# Nanobody swaps against a Burkholderiaceae coil containing protein

The target is a coil containing protein from Burkholderiaceae, possibly a single domain of it.

Target sequence: MNHRQLEKDIEHLEHVITRISGEDRIPLAYWRSRVDSVLTAELVPSQAQRVKRLNEALQALEARTKRIE

Starting nanobody, numbered sequentially along the chain: QVQLVESGGGLVQAGGSLRLSCAASGFVSGDQINAWFRRAPGKEREFVAAIDLTFGYTYYTDSVKGRFTISRDHAKNTVSLQMNSLRPEDTAVYYCARIVFTLSGGYFNRHEYWGQGTRVTVSA

Computed backbone of the complex, before any changes:
Amino acid sequence: MNHRQLEKDIEHLEHVITRISGEDRIPLAYWRSRVDSVLTAELVPSQAQRVKRLNEALQALEARTKRIE
Amino acid sequence: QVQLVESGGGLVQAGGSLRLSCAASGFVSGDQINAWFRRAPGKEREFVAAIDLTFGYTYYTDSVKGRFTISRDHAKNTVSLQMNSLRPEDTAVYYCARIVFTLSGGYFNRHEYWGQGTRVTVSA
């Protein structure tokens, strides 16, 4: 795992995850698998905090989407 | 603007294989996902598989895992879907889609581009 590639992936997710909706054609499970992949990476402490916030944001979106079903 | 053209559909017996291709033309900057969707007769369009064109990450719906493989060819600006162990339930029109995420002037935008579809028929 390249640290520079990991940082770019986290930055991309930070832009996207707070701005997607449960109505996207790409399923939330895709985004869950993306976030899970960075959660299991070797993160420095600042990245770990950012990924924790990403995971919490996704959890909130998943809960909102499940309620609508 | 981006134009997508699918190819590779046809008639195949159950257990057979097909390889679909999606050729993209035009130029769009930003983070991009290429996805395949399908629509079976009388049913709604459903997600099949996706590949992230920046990071190479792939994702498959459960019903095709282990049978379908999505891949990309950077040199030809194409994305392929290798479909093995085909079943009659895979019969559908398959659509290539590209999802582009851009951040312009502080506004997050999502753009979708669709091909016209290629028909896959799997006979028993």

All structures and binding effects described here are computed, not measured.

## 1. D52->F and Y59->F

With D52->F and Y59->F in CDR2, would the binder hold the target more firmly?

Prediction: No, less firmly. Binder D52 forms a salt bridge with target R34, which phenylalanine cannot do, while binder Y59 rests against target A29 and Y30. The mutant cannot be placed reliably on the target, so blaming the missing charge is only an inference. The starting sequence remains the working design.

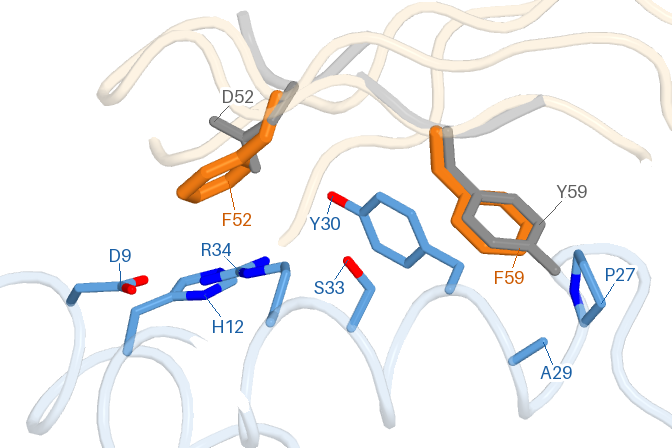
D52->F and Y59->F near target A29, Y30 and R34, with old side chains gray, new ones orange and target residues blue. In every panel, a dashed line is a polar contact in that particular model; the discussion ignores those that don't recur across predictions.

## 2. D31->N

Would D31->N in CDR1 make the binder bind any differently from the working design?

Prediction: Yes, more strongly. Both side chains lie against target H12 and hydrogen-bond to it, and binder Y57 now also touches target D9. Asparagine keeps the shape of aspartate without its charge, so this patch may disfavor an acid. The swap is carried forward.

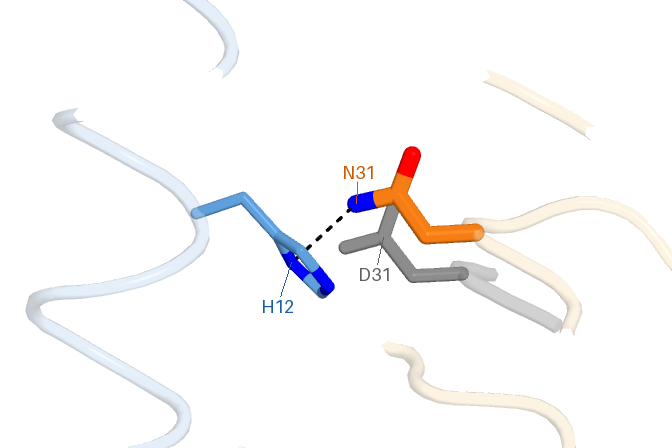
D31->N beside target H12.

## 3. D52->S and F55->Y

Might the mutant with D52->S and F55->Y be expected to bind more poorly?

Prediction: Yes, far poorer binding is expected. Serine gives up the salt bridge to target R34 and only grazes target Y30. Also in CDR2, F55 lies against target K8, D9 and H12, whereas tyrosine meets target Q5, D9 and R34 and hydrogen-bonds to the K8 backbone. The lost bridge is a plausible cause, though the swaps cannot be separated. Neither is kept.

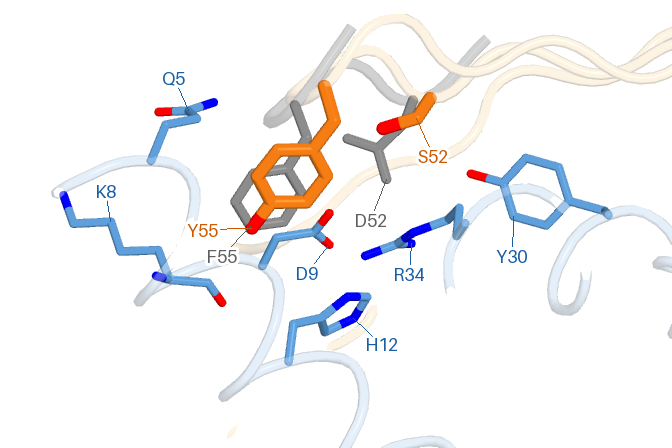
D52->S and F55->Y among target Q5, K8, D9, H12, Y30 and R34.

## 4. F108->V and E112->I

Gain, loss or no change from F108->V and E112->I in CDR3?

Prediction: A large loss. Binder F108 spreads over target H12, H15, V16 and R19, while binder E112 only brushes target R25. The mutant's position on the target is uncertain, but valine is probably too small to replace the ring, and isoleucine removes a negative charge near an arginine. Both swaps are dropped.

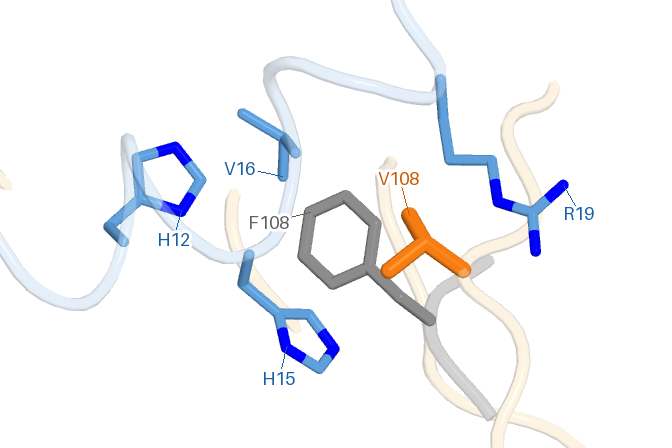
F108->V facing target H12, H15, V16 and R19.

## 5. N31->R

Given N31->R, would the binder grip the target more firmly?

Prediction: Yes, more firmly. Arginine still lies against target H12, but exchanges the hydrogen bond there for a salt bridge with target D9, a helical turn away. Its length and positive charge seem to suit that acid. Meanwhile, binder Y57 gains a hydrogen bond to target Q5 and leaves target S37. R31 enters the working design.

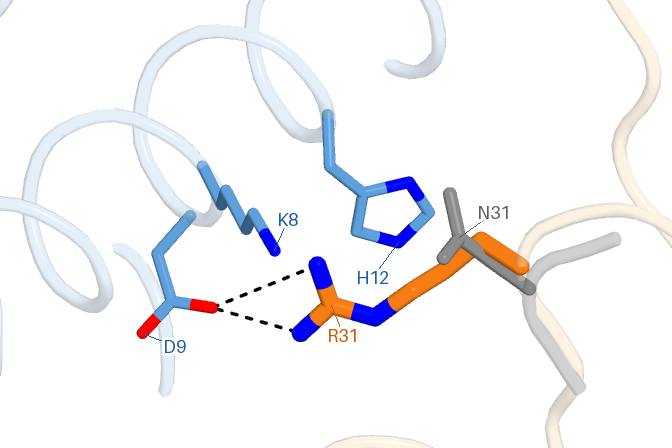
N31->R with target K8, D9 and H12.

## 6. I33->T and Y59->L

Would I33->T in CDR1 and Y59->L in CDR2 leave the binder binding any differently?

Prediction: Yes, far more weakly. Binder I33 nestles against the rings of target Y30 and W31, while the smaller, more polar threonine scarcely reaches target Y30 and R34. Binder Y59 covers target A29, Y30 and S33, but leucine meets R34 instead. Framework F37 and F47 also change partners, suggesting that the binder shifts when its hydrophobic fit to this helix is disturbed. Neither swap is retained.

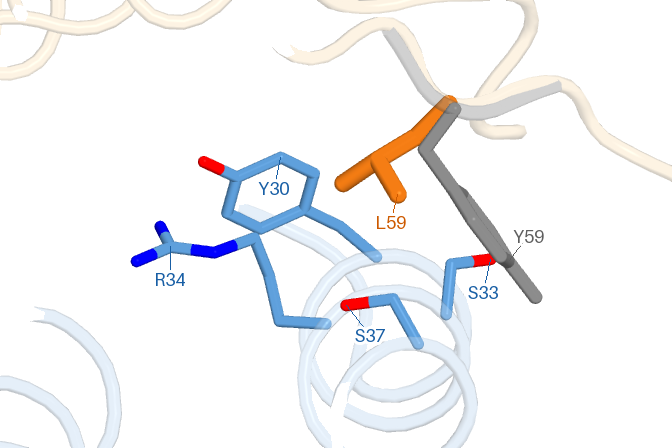
Y59->L near target Y30, S33, R34 and S37, with the old binder laid onto the new pose.

## 7. F55->S and L103->Y

Might F55->S together with L103->Y be expected to weaken binding?

Prediction: No; it should bind better. Binder F55 touches target Q5, K8 and D9, whereas serine touches only Q5. In CDR3, tyrosine preserves leucine's contact with target H15 and adds a hydrogen bond to target H12. Binder R31 also gains a hydrogen bond to the target's K8 backbone, although binder Y57 loses its bonds to target Q5 and D9. A smaller residue 55 may give R31 room, but either swap could be responsible. Both are carried forward.

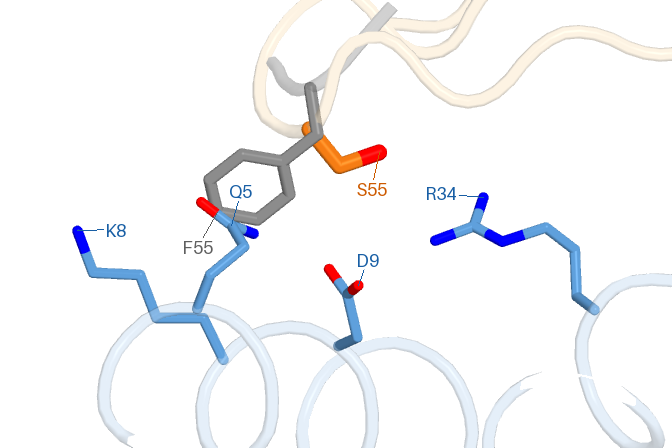
F55->S with target Q5, K8, D9 and R34.

## 8. Y57->Q

Gain, loss or no change from Y57->Q in CDR2?

Prediction: A large loss. Tyrosine lies along target S33 and R34, hydrogen-bonding to the backbone and side chain of S33. Glutamine keeps the backbone bond and the R34 contact and bonds to target S37, but loses the packing and side-chain bond at S33. Binder I33 also parts from target I26. A flexible amide appears to be a poor substitute for a broad ring here, and Y57 stays.

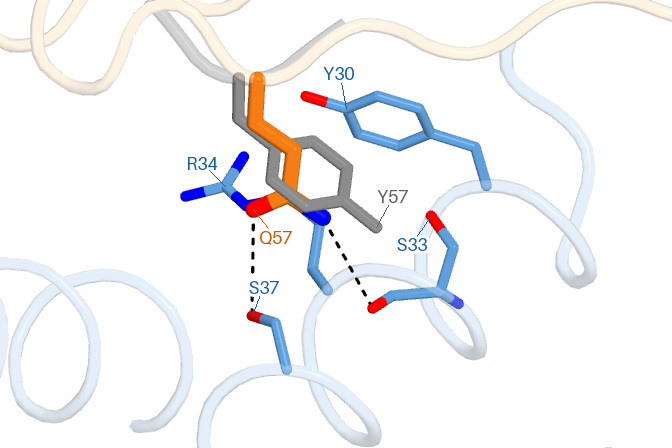
Y57->Q alongside target Y30, S33, R34 and S37.

## 9. F101->P

With F101->P in CDR3, would the binder hold on more firmly?

Prediction: No, less firmly. Phenylalanine spans target H12, V16 and W31, reaching both helices, while proline only skims H12 and V16. Binder Y103 loses its hydrogen bond to target H12, and binder F108 leaves target H15. Proline probably opens a gap and may also bend the loop. The working design keeps F101.

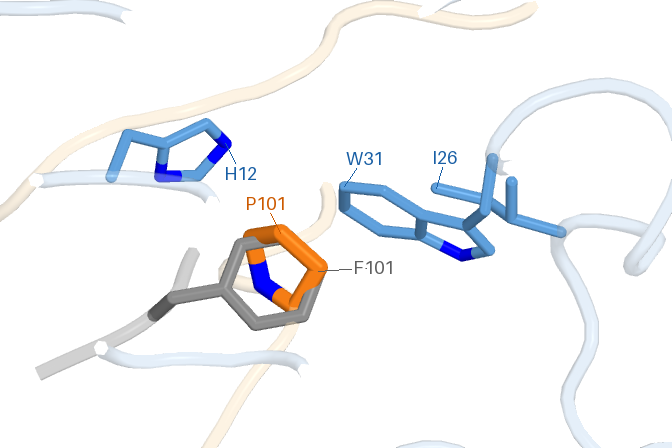
F101->P near target H12, I26 and W31, with the old binder laid onto the new pose.

## 10. R31->K

Would the R31->K mutant bind any differently from the working design?

Prediction: Yes, more weakly. Lysine stays against target H12 but makes neither the salt bridge to target D9 nor the hydrogen bond to the K8 backbone. Positive charge alone seems insufficient: arginine reaches farther, and its flat tip can donate hydrogen bonds in several directions. R31 stays.

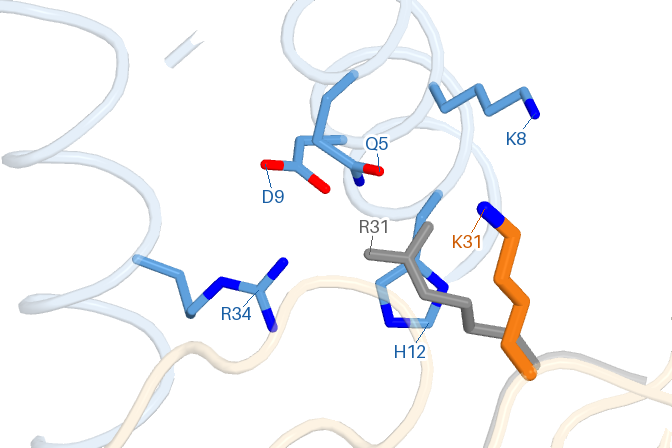
R31->K with target K8, D9, H12 and R34.

## 11. R31->F

Might the R31->F mutant be expected to bind more poorly?

Prediction: Yes, poorer binding is expected. The ring rests on target H12 and removes a positive charge from beside target R34, but it cannot bond to target D9 or the K8 backbone. Those polar links apparently outweigh any relief from repulsion. The swap is set aside.

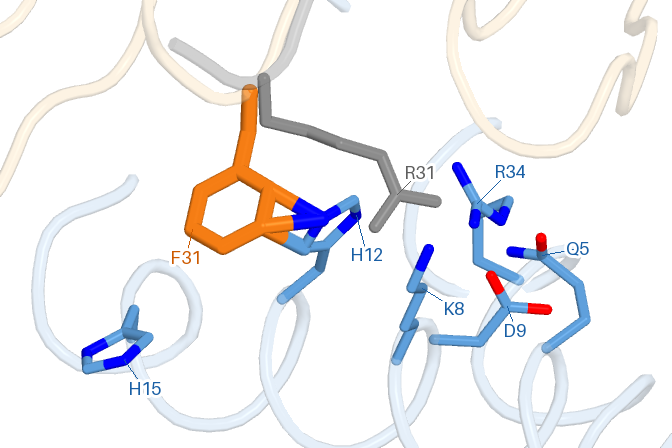
R31->F with target K8, D9, H12, H15 and R34.

## 12. T54->R

Gain, loss or no change from T54->R in CDR2?

Prediction: Essentially no change. Threonine hardly reaches target Q5. Arginine extends to lie against target K8, which also brings like charges together. The added contact and the repulsion may cancel, and the working design is unchanged.

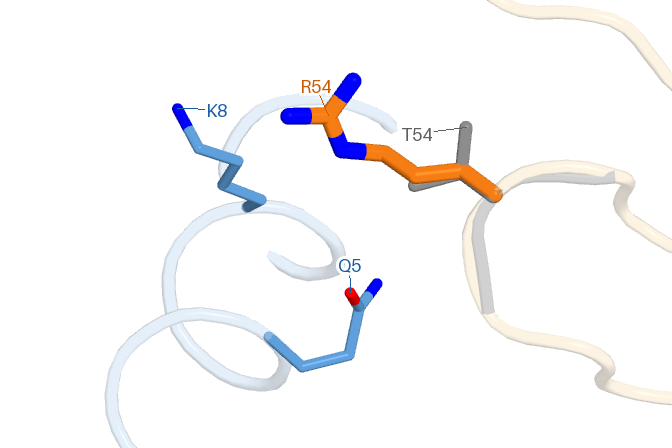
T54->R beside target Q5 and K8.

## 13. R31->N and E112->D

With R31->N and E112->D, would the binder hold the target more firmly?

Prediction: No, less firmly. Asparagine recovers the hydrogen bond to target H12 but forfeits the links to target K8 and D9. Binder E112 forms a salt bridge with target R25 in the working design, while the shorter aspartate finds no lasting contact. Mutant 5 already favors arginine over asparagine, so the share owed to E112->D is unclear. Neither swap is kept.

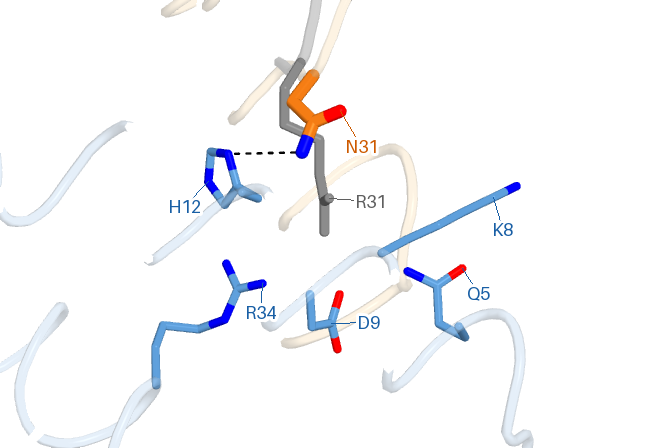
R31->N with target K8, D9, H12 and R34.

## 14. D52->N and Y57->F

Would D52->N and Y57->F leave the binder binding any differently?

Prediction: Yes, far more weakly. No dependable structure of this complex emerges, so any explanation rests on the old contacts. Asparagine lacks the charge that pairs binder D52 with target R34, and phenylalanine lacks the hydroxyl with which binder Y57 can bond to target S33. Either loss could matter, and both swaps are dropped.

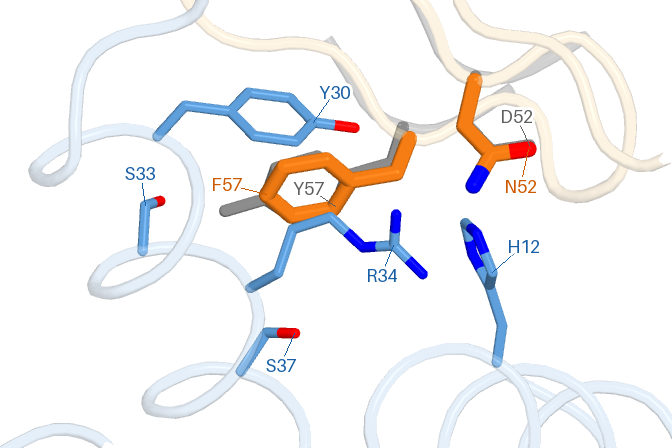
D52->N and Y57->F near target Y30, S33, R34 and S37.

## 15. S55->T

Might S55->T be expected to make binding poorer?

Prediction: Yes, it should bind more poorly. Both residues touch target Q5, but with threonine present, binder R31 loses its hydrogen bond to the target's K8 backbone. The extra methyl group may crowd this corner, which would fit that bond's absence with binder F55 too. S55 stays.

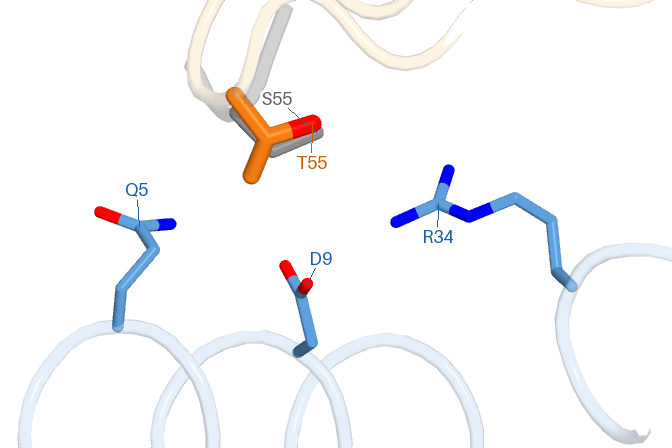
S55->T with target Q5, D9 and R34.

## 16. T54->D and I99->F

Gain, loss or no change from T54->D and I99->F?

Prediction: A gain. Aspartate turns a glancing contact with target Q5 into a hydrogen bond and forms a salt bridge with target K8, despite sitting near the target's acidic D9. In CDR3, phenylalanine keeps isoleucine's contact with target I26 and extends along that loop to R25. Charge pairing and broader packing could each contribute. Both swaps join the working design.

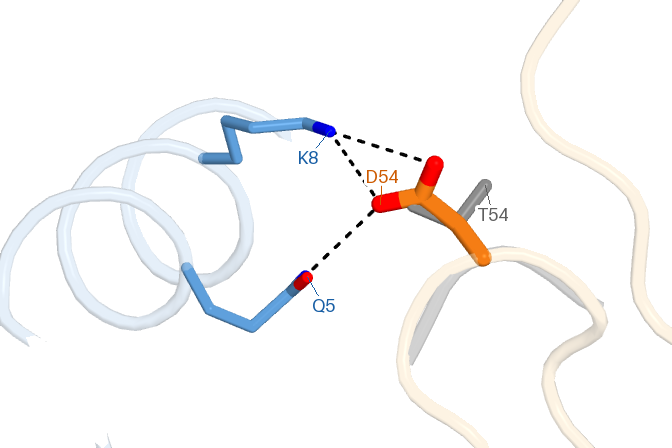
T54->D beside target Q5 and K8.

## 17. Y57->F and F108->Y

Given Y57->F and F108->Y, would the binder hold on more firmly?

Prediction: No, about as firmly as before. Binder F57 loses the hydrogen bonds to target S33 but still covers S33, R34 and S37, and also meets Y30. Binder Y108 touches target H15, V16 and R19 as phenylalanine does, though binder R110 loses its bond to the R19 backbone. Unless the swaps offset each other, the ring at 57 matters more than its hydroxyl, which points toward D52->N as the costlier swap in mutant 14. The working design stands.

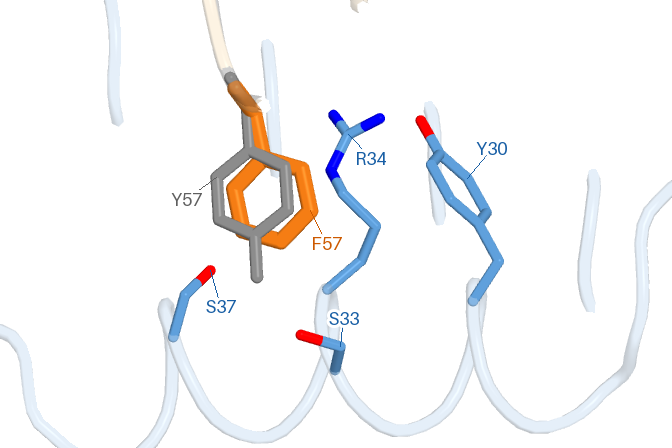
Y57->F alongside target Y30, S33, R34 and S37.

## The best design

The best design overall is mutant 16, which is predicted to bind far better than the start. It differs from the start by D31->R, T54->D, F55->S, I99->F and L103->Y.

Final sequence: QVQLVESGGGLVQAGGSLRLSCAASGFVSGRQINAWFRRAPGKEREFVAAIDLDSGYTYYTDSVKGRFTISRDHAKNTVSLQMNSLRPEDTAVYYCARFVFTYSGGYFNRHEYWGQGTRVTVSA

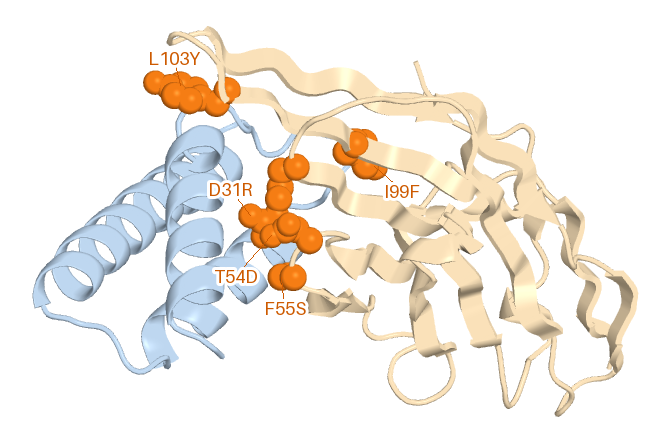
The whole final complex, with the target pale blue, the binder pale orange and side chains that differ from the start as orange spheres.

## What does this target want from a binder?

Along the target helix running from Q5 to V16, the predictions favor arginine at binder position 31, where it reaches target K8, D9 and H12. They also favor a small serine at 55 and phenylalanine at 101. Binder D54, Y103 and a ring at 108 belong to the preferred set, though their support comes from paired swaps.

On the target helix bearing Y30 and R34, the predictions favor an aromatic ring at binder position 57. Paired swaps also argue for keeping binder I33 and Y59 for packing, and D52 as the charge partner of target R34. Around the target's D24 to P27 loop, the best design uses binder F99, salt bridges from R110 and E112, and framework F37, F47 and W114, although none of these is tested alone.

The predictions disfavor replacing interface rings with smaller or more flexible side chains, with position 55 as the exception, and every mutant lacking D52 fares worse. Even similar-looking replacements call for care, since R31->K and S55->T each cost a modelled hydrogen bond and weaken predicted binding.